Researcher: Our surface is a patch of prolyl-tRNA synthetase from Halobacteria, made up of a helix, strands and loops. The binder is a helical minibinder of 90 residues.

Target: MTSGSEAGDARDSAIQEQSERPTRRRVLASVGGAATAILAGCAGSDRSSDYVDGEIDASELDVSDNSSRSASEMSTASSLAQVEKTEAASSLDSLELDDHYFTVVDGYKGPVVRGTVTNTSNETVALAEVRVRVFDDTGTYLGLYLDSVGELGPETTWQFEAILLASLDDIATYDIAVFGIPE

Starting binder: MKKRKLSFREIRKLFRKMWRRAFSSYFYQLPEITNLEEVVNLAIKILEQLKEDFSKYYDKNFFDPQYKVLQRLFYKKILKMMLQYLEERQ

A model of the two together, with the target as the first chain:
Amino acid sequence: MTSGSEAGDARDSAIQEQSERPTRRRVLASVGGAATAILAGCAGSDRSSDYVDGEIDASELDVSDNSSRSASEMSTASSLAQVEKTEAASSLDSLELDDHYFTVVDGYKGPVVRGTVTNTSNETVALAEVRVRVFDDTGTYLGLYLDSVGELGPETTWQFEAILLASLDDIATYDIAVFGIPE
Amino acid sequence: MKKRKLSFREIRKLFRKMWRRAFSSYFYQLPEITNLEEVVNLAIKILEQLKEDFSKYYDKNFFDPQYKVLQRLFYKKILKMMLQYLEERQ
Repeated sequence: MTSGSEAGDARDSAIQEQSERPTRRRVLASVGGAATAILAGCAGSDRSSDYVDGEIDASELDVSDNSSRSASEMSTASSLAQVEKTEAASSLDSLELDDHYFTVVDGYKGPVVRGTVTNTSNETVALAEVRVRVFDDTGTYLGLYLDSVGELGPETTWQFEAILLASLDDIATYDIAVFGIPE
Repeated sequence: MKKRKLSFREIRKLFRKMWRRAFSSYFYQLPEITNLEEVVNLAIKILEQLKEDFSKYYDKNFFDPQYKVLQRLFYKKILKMMLQYLEERQ
């Protein structure tokens, strides 16, 4: 999964040099307790840490006229889209996010994130819910868009589609997580 | 008619039965929808009818989040199928 896509390669080897010596010595001696305490606080899953980055091909963003949704198309998209998270849902080890990708669909749907989630357990999951956070090219949060399915059976895979209501012209990146409610 | 508490399994089974009946009834009797606004309006009408029918069996005093989840999932299914039907006609 990792692809070497990536822009920040000019990263700085030089920075490594400076931080290696002094930080290592002092960090071992003085920061161990504080760092341990902070890491222990993060040992439980942080909601932000549940999200994985999604990459958007720039050519998908050059598509036509997403900003031209008619009032009827926007009404339809808004009616089908889910924009409120289910408060009772939490991270479940049994739900595996197998795949996710961004694409633009003609018509009222416009930009979407699709993919699959599998219930890897032998019990039904009462609700599976993917959550997609969308950002513009300055990192400004544009919104949360979701998809949910009920009664995801044992060892069953769900194909999800989260409709993004943000304008295609604004969308630059997203991240995604999966949550659920056990039976 | 008295409302009574239903188990989650009973709610799910009833929801699926109502879904199948609504699909058969509304698909057969579909008005000639020609645009997205008509699709949304009909889907809302169907959902409201199903919510009314469903309330005959579900005691709201014992409501839990699963009821609202089922309503949202069912509405999405109705709307999605009707939108696909409209798209295939064009």

Modeller: Every structure and binding effect here is computed rather than measured.

Researcher: What happens with V40→S in binder helix 2 and K76→L in helix 3?

Modeller: The starting design has no reliable placement, so neither old residue has known partners. The variant is computed to be unfavorable. Its placement is also uncertain, leaving no contacts to explain why.

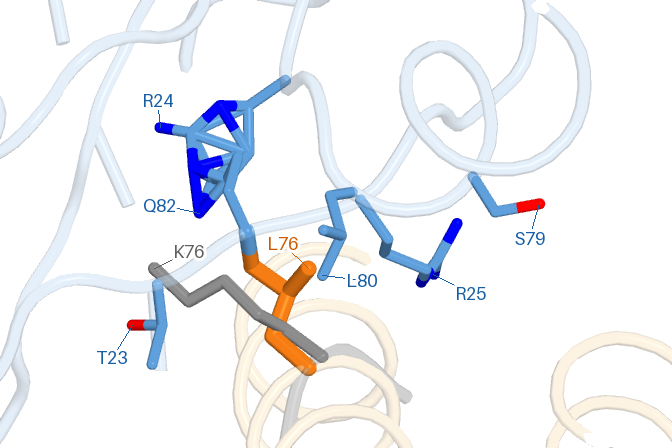
K76→L (old side chain gray, new orange) near target T23, R24, R25, S79, L80 and Q82 (blue), with the old binder overlaid on the new pose. The close-ups each come from a single predicted structure, whose polar contacts are dashed; some don't hold up in repeat predictions, and the text doesn't count them.

Researcher: And V40→E with R72→E, in the same helices?

Modeller: Again, the old contacts are unknown. This pair is computed to be unfavorable, and still no dependable pose emerges. The starting design remains the baseline.

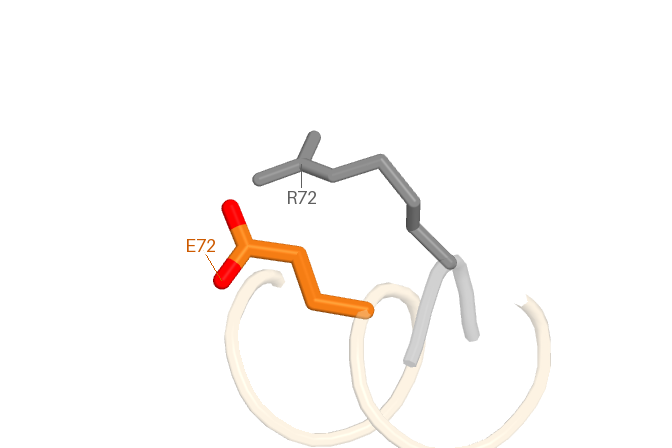
R72→E, with the old binder overlaid on the new pose and no target residue close enough to draw.

Researcher: What about K13→R in helix 1 with V40→L?

Modeller: Neither old residue has an established partner. The variant is computed to be favorable and becomes the baseline. The binder now settles, with L40 against S75 and T76 on the target helix, while R13 makes no lasting contact. Leucine may supply nonpolar reach that valine, serine and glutamate lack, though the replacements are not tested separately.

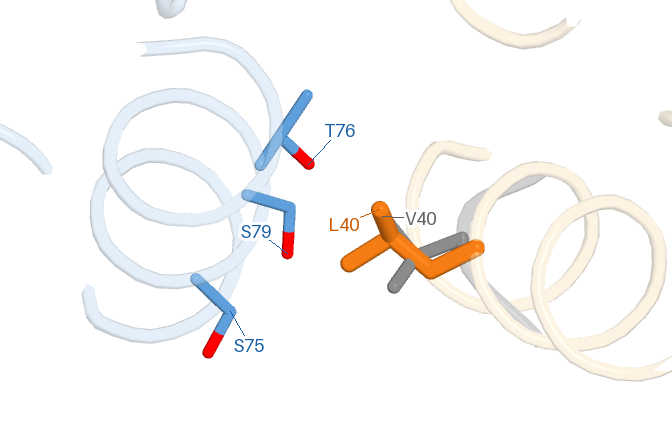
V40→L beside target S75, T76 and S79, with the old binder overlaid on the new pose.

Researcher: How do R12→Y in helix 1 and E37→D in helix 2 fare?

Modeller: R12 rests against target E151, and E37 has no consistent partner. Together the replacements are computed to be favorable, and both are kept. Y12 lies on target G150 and E151, while D37 hydrogen-bonds to target S72. Glycine leaves room for a flat ring, and the shorter acid may sit better against the serine hydroxyl. Binder R9 also gains target T124, L73 meets target L127, and R13 forms a salt bridge with E151.

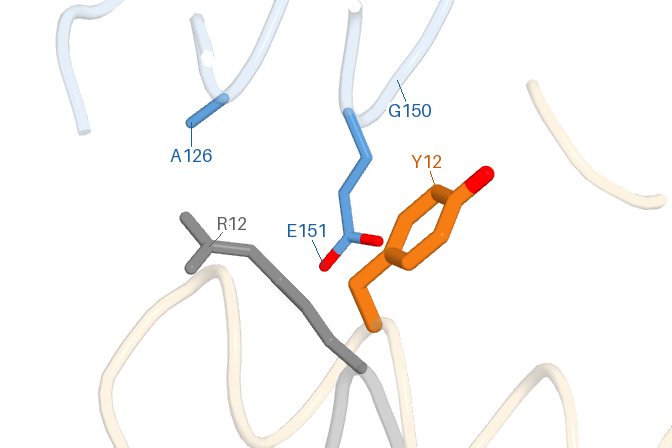
R12→Y with target A126, G150 and E151.

Researcher: Suppose R72→N and K76→N, both in helix 3?

Modeller: R72 touches target Q82 and hydrogen-bonds to T86; K76 lies against target L80 and pairs with D147. The computed effect is about neutral, so the baseline stays. The pose shifts: N72 has no regular partner, N76 hydrogen-bonds to the backbone of target L80, and binder L73 leaves L127. Binder K68 and K80 form salt bridges with target E84 and D147, respectively, which may compensate.

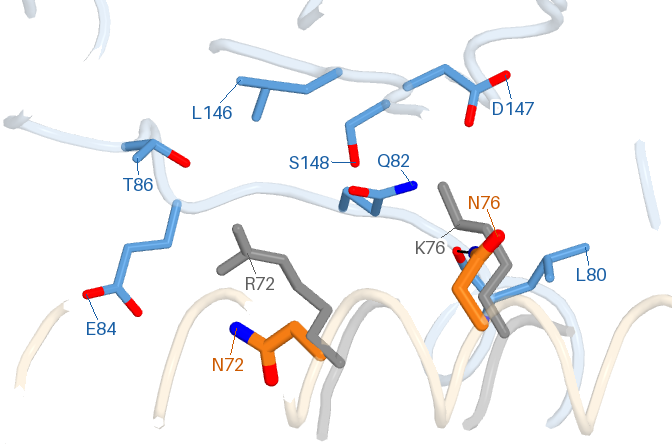
R72→N and K76→N among target L80, Q82, E84, T86, L146, D147 and S148.

Researcher: What of K2→F in a binder loop, with R9→S in helix 1?

Modeller: K2 has no stable contact, while R9 touches target T124 and forms a salt bridge with E183. This combination is computed to be favorable and is carried forward. F2 finds no partner either, S9 hydrogen-bonds to target E151, and binder R16 loses a salt bridge to that glutamate. A smaller residue at 9 might fit more easily, but the contacts do not clearly explain the gain.

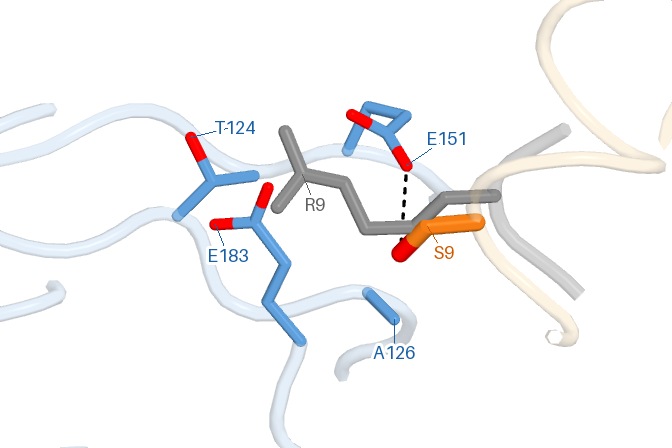
R9→S with target T124, A126, E151 and E183.

Researcher: And L36→I in helix 2 with Y75→T in helix 3?

Modeller: L36 sits against target S72, E73 and T76, and Y75 against target S79. The pair is computed to be unfavorable. I36 retains only T76, and T75 has no steady partner. Binder F8 gains target I181, but the S9 and D37 hydrogen bonds disappear, as does L40's contact with target S75. Both new side chains branch close to the backbone and probably cover the target helix less well.

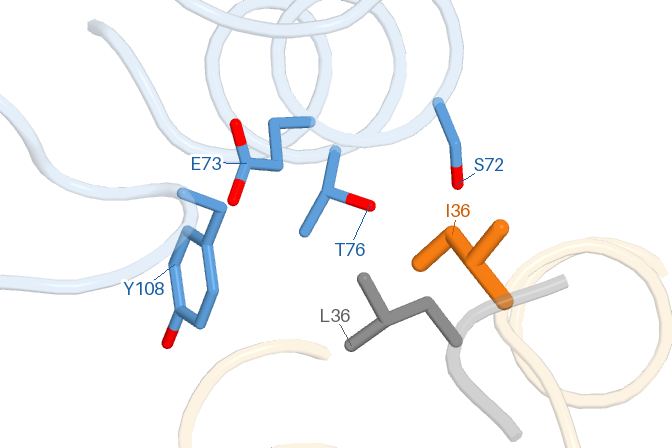
L36→I beside target S72, E73, T76 and Y108.

Researcher: How about L36→Y and L40→F?

Modeller: These leucines together cover target S72, E73, S75 and T76. Replacing both is computed to be strongly unfavorable. Y36 only grazes target T76 and Y108, while F40 lies on T76 and S79. The S9 and D37 hydrogen bonds are lost, along with one from binder E87 to Y108, although binder F8 gains I181 and R16 regains E151. The rings may be too bulky for the helices to sit closely.

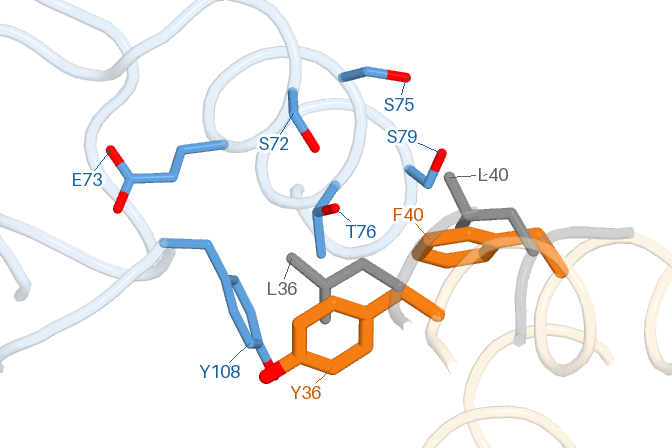
L36→Y and L40→F against target S72, E73, S75, T76, S79 and Y108.

Researcher: What does L40→I do alongside Y75→M?

Modeller: In the baseline, L40 contacts target S75 and T76, and Y75 contacts S79. This variant is computed to be markedly unfavorable. I40 just brushes target T76, and M75 scarcely reaches target L80. Binder L36 loses target S72 and E73, and R16 takes over E151 from S9. Shape seems to matter here, since all the new side chains remain hydrophobic.

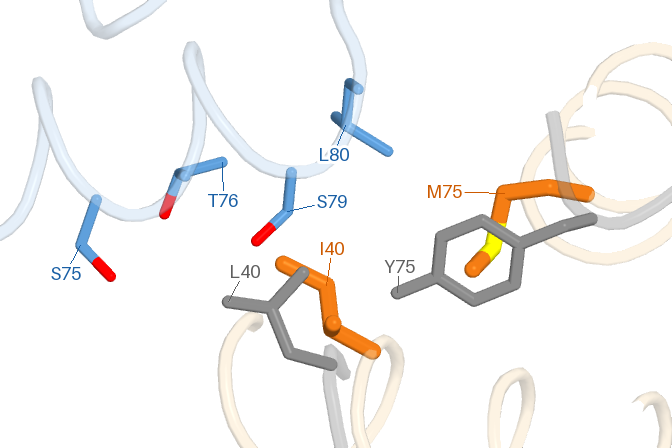
L40→I and Y75→M near target S75, T76, S79 and L80.

Researcher: And R16→P in helix 1 with K76→E?

Modeller: R16 currently has no steady partner, whereas K76 hydrogen-bonds to target Q82 and pairs with D147. The result is computed to be highly unfavorable, and the binder can no longer be placed reliably. Proline may disrupt helix 1, and glutamate may repel D147; either could be responsible.

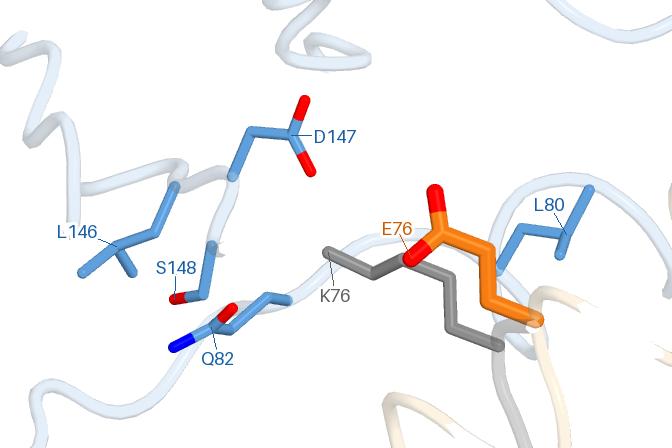
K76→E near target L80, Q82, L146, D147 and S148.

Researcher: What follows from S9→A with Y57→E in helix 2?

Modeller: S9 hydrogen-bonds to target E151, and Y57 has no lasting target contact. The variant is computed to be favorable, making it the baseline. A9 lightly touches target A126, and E57 remains without a partner. Binder F8 gains target I181, R16 pairs with E151, and K76 meets target L80. The benefit may come from these neighboring adjustments.

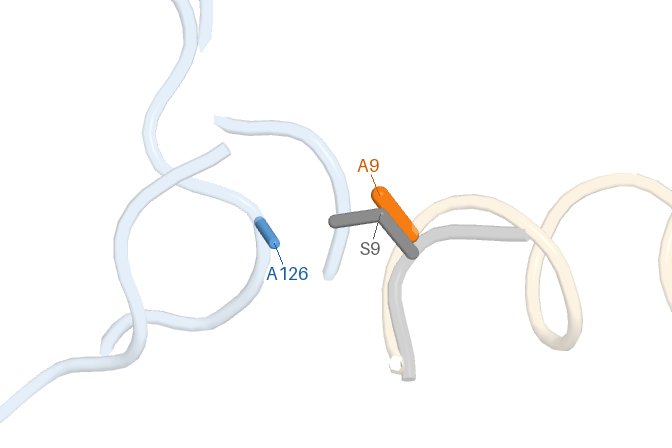
S9→A beside target A126, with the old binder overlaid on the new pose.

Researcher: What about A9→S with L30→I, both in helix 1?

Modeller: A9 skims target A126, and L30 has no regular contact. The computed outcome is essentially unchanged, so neither is kept. In a shifted pose, S9 grazes target A126, E151 and E183, I30 has no partner, and binder R13 replaces R16 in the salt bridge to E151. Either small residue seems acceptable at 9, which cautions against crediting alanine alone for the previous gain.

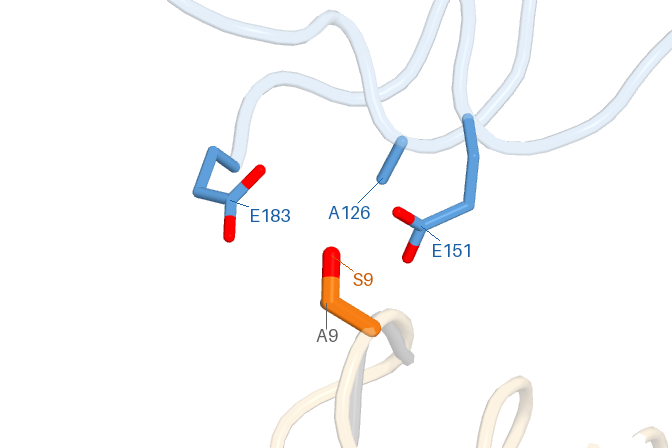
A9→S near target A126, E151 and E183, with the old binder overlaid on the new pose.

Researcher: And R13→I with R72→Y?

Modeller: R13 only brushes target E151; R72 touches target Q82 and hydrogen-bonds to T86. These replacements are computed to be sharply unfavorable. The pose moves, with I13 still grazing E151, Y72 on target A81 and Q82, and binder L73 off L127. The earlier asparagine variant lost the T86 and L127 contacts at little cost, so the ring's bulk or the lost charge at 13 may matter more.

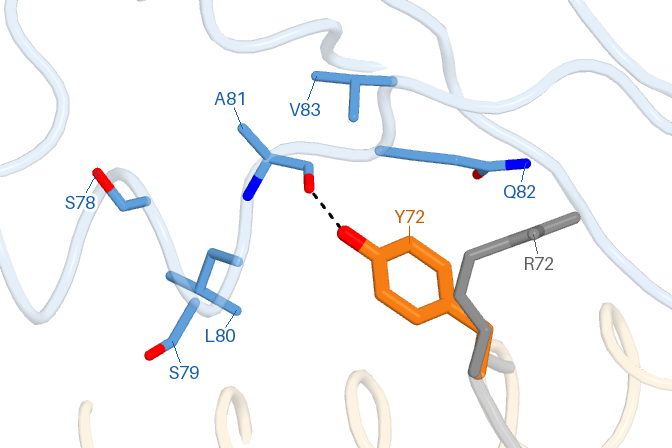
R72→Y near target S78, S79, L80, A81, Q82 and V83, with the old binder overlaid on the new pose.

Researcher: How does F8→L in helix 1 fare with E48→K in helix 2?

Modeller: F8 lies across A126, L127 and I181 on the target strands, while E48 has no steady partner. The pair is computed to be very unfavorable. L8 hardly reaches I181, and K48 has no partner either. Binder L73 loses L127, and K76 loses its hydrogen bond to Q82. Leucine is probably too small to span this nonpolar patch, though the charge reversal could contribute.

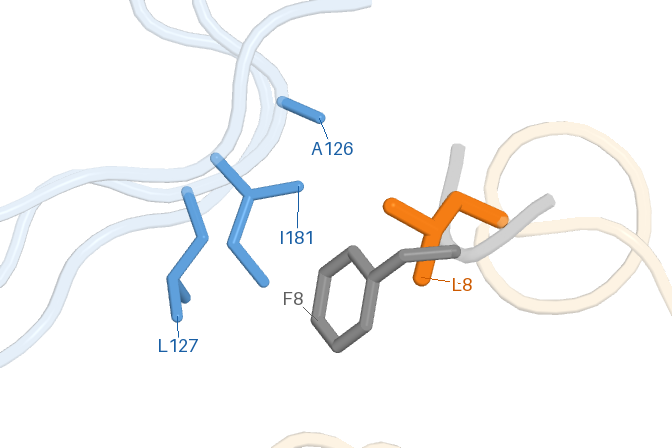
F8→L against target A126, L127 and I181.

Researcher: And A9→E with L73→M in helix 3?

Modeller: A9 lightly contacts target A126, and L73 rests on target L127 and S148. This variant is computed to be strongly unfavorable. The binder shifts, leaving E9 barely against target E183, M73 grazing G150, and K76 without its bond to Q82. Glutamate may be repelled by the acidic surroundings, and flexible methionine may fit less snugly than leucine.

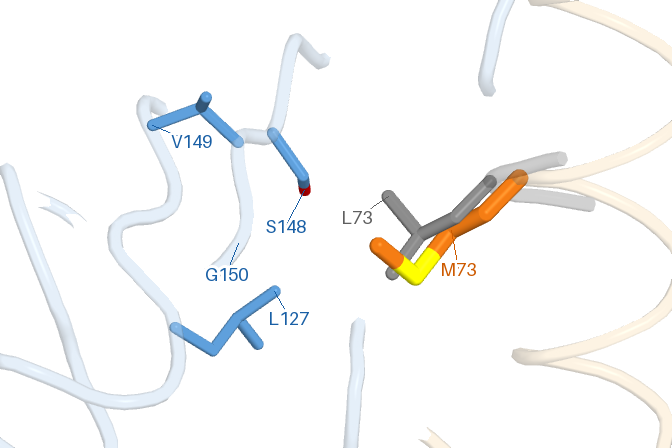
L73→M near target L127, S148, V149 and G150.

Researcher: Which design is best overall?

Modeller: The baseline carrying K2→F, R9→A, R12→Y, K13→R, E37→D, V40→L and Y57→E. It is computed to be far more favorable than the start, with a confidently predicted interface.

Final binder: MFKRKLSFAEIYRLFRKMWRRAFSSYFYQLPEITNLDEVLNLAIKILEQLKEDFSKEYDKNFFDPQYKVLQRLFYKKILKMMLQYLEERQ

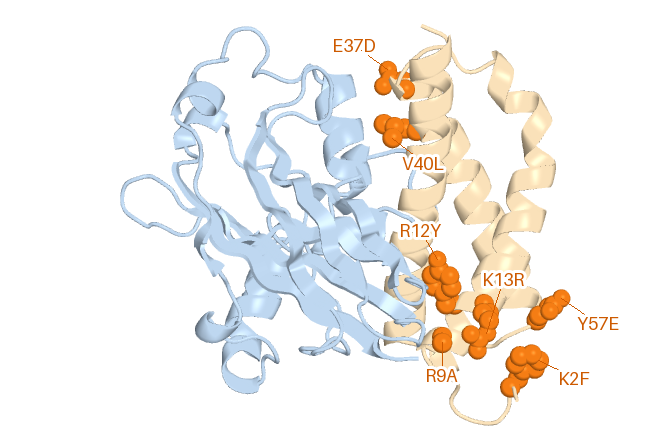
The final complex, with the target pale blue, the binder pale orange and side chains that differ from the start as orange spheres.

Researcher: What does this target want from a binder?

Modeller: The predictions favor leucines at binder 36 and 40 against the target helix, with aspartate at 37 bonding to S72, and binder Y75, L79 and L83 extending the cover. Over the strands, they favor phenylalanine at 8, tyrosine at 12, leucine at 73 and a small residue at 9. Positive side chains complement the target's acids: binder R16 meets E151, and K76 and K80 meet D147. Binder V69 and R72 contact target T86, although asparagines at 72 and 76 are tolerated together.

Because replacements come in pairs, individual blame is uncertain. Still, the predictions argue against rings or isoleucine at 36 and 40, shrinking the aromatics at 8 and 75, acids at 9 or 76, tyrosine at 72, methionine at 73, and proline within helix 1.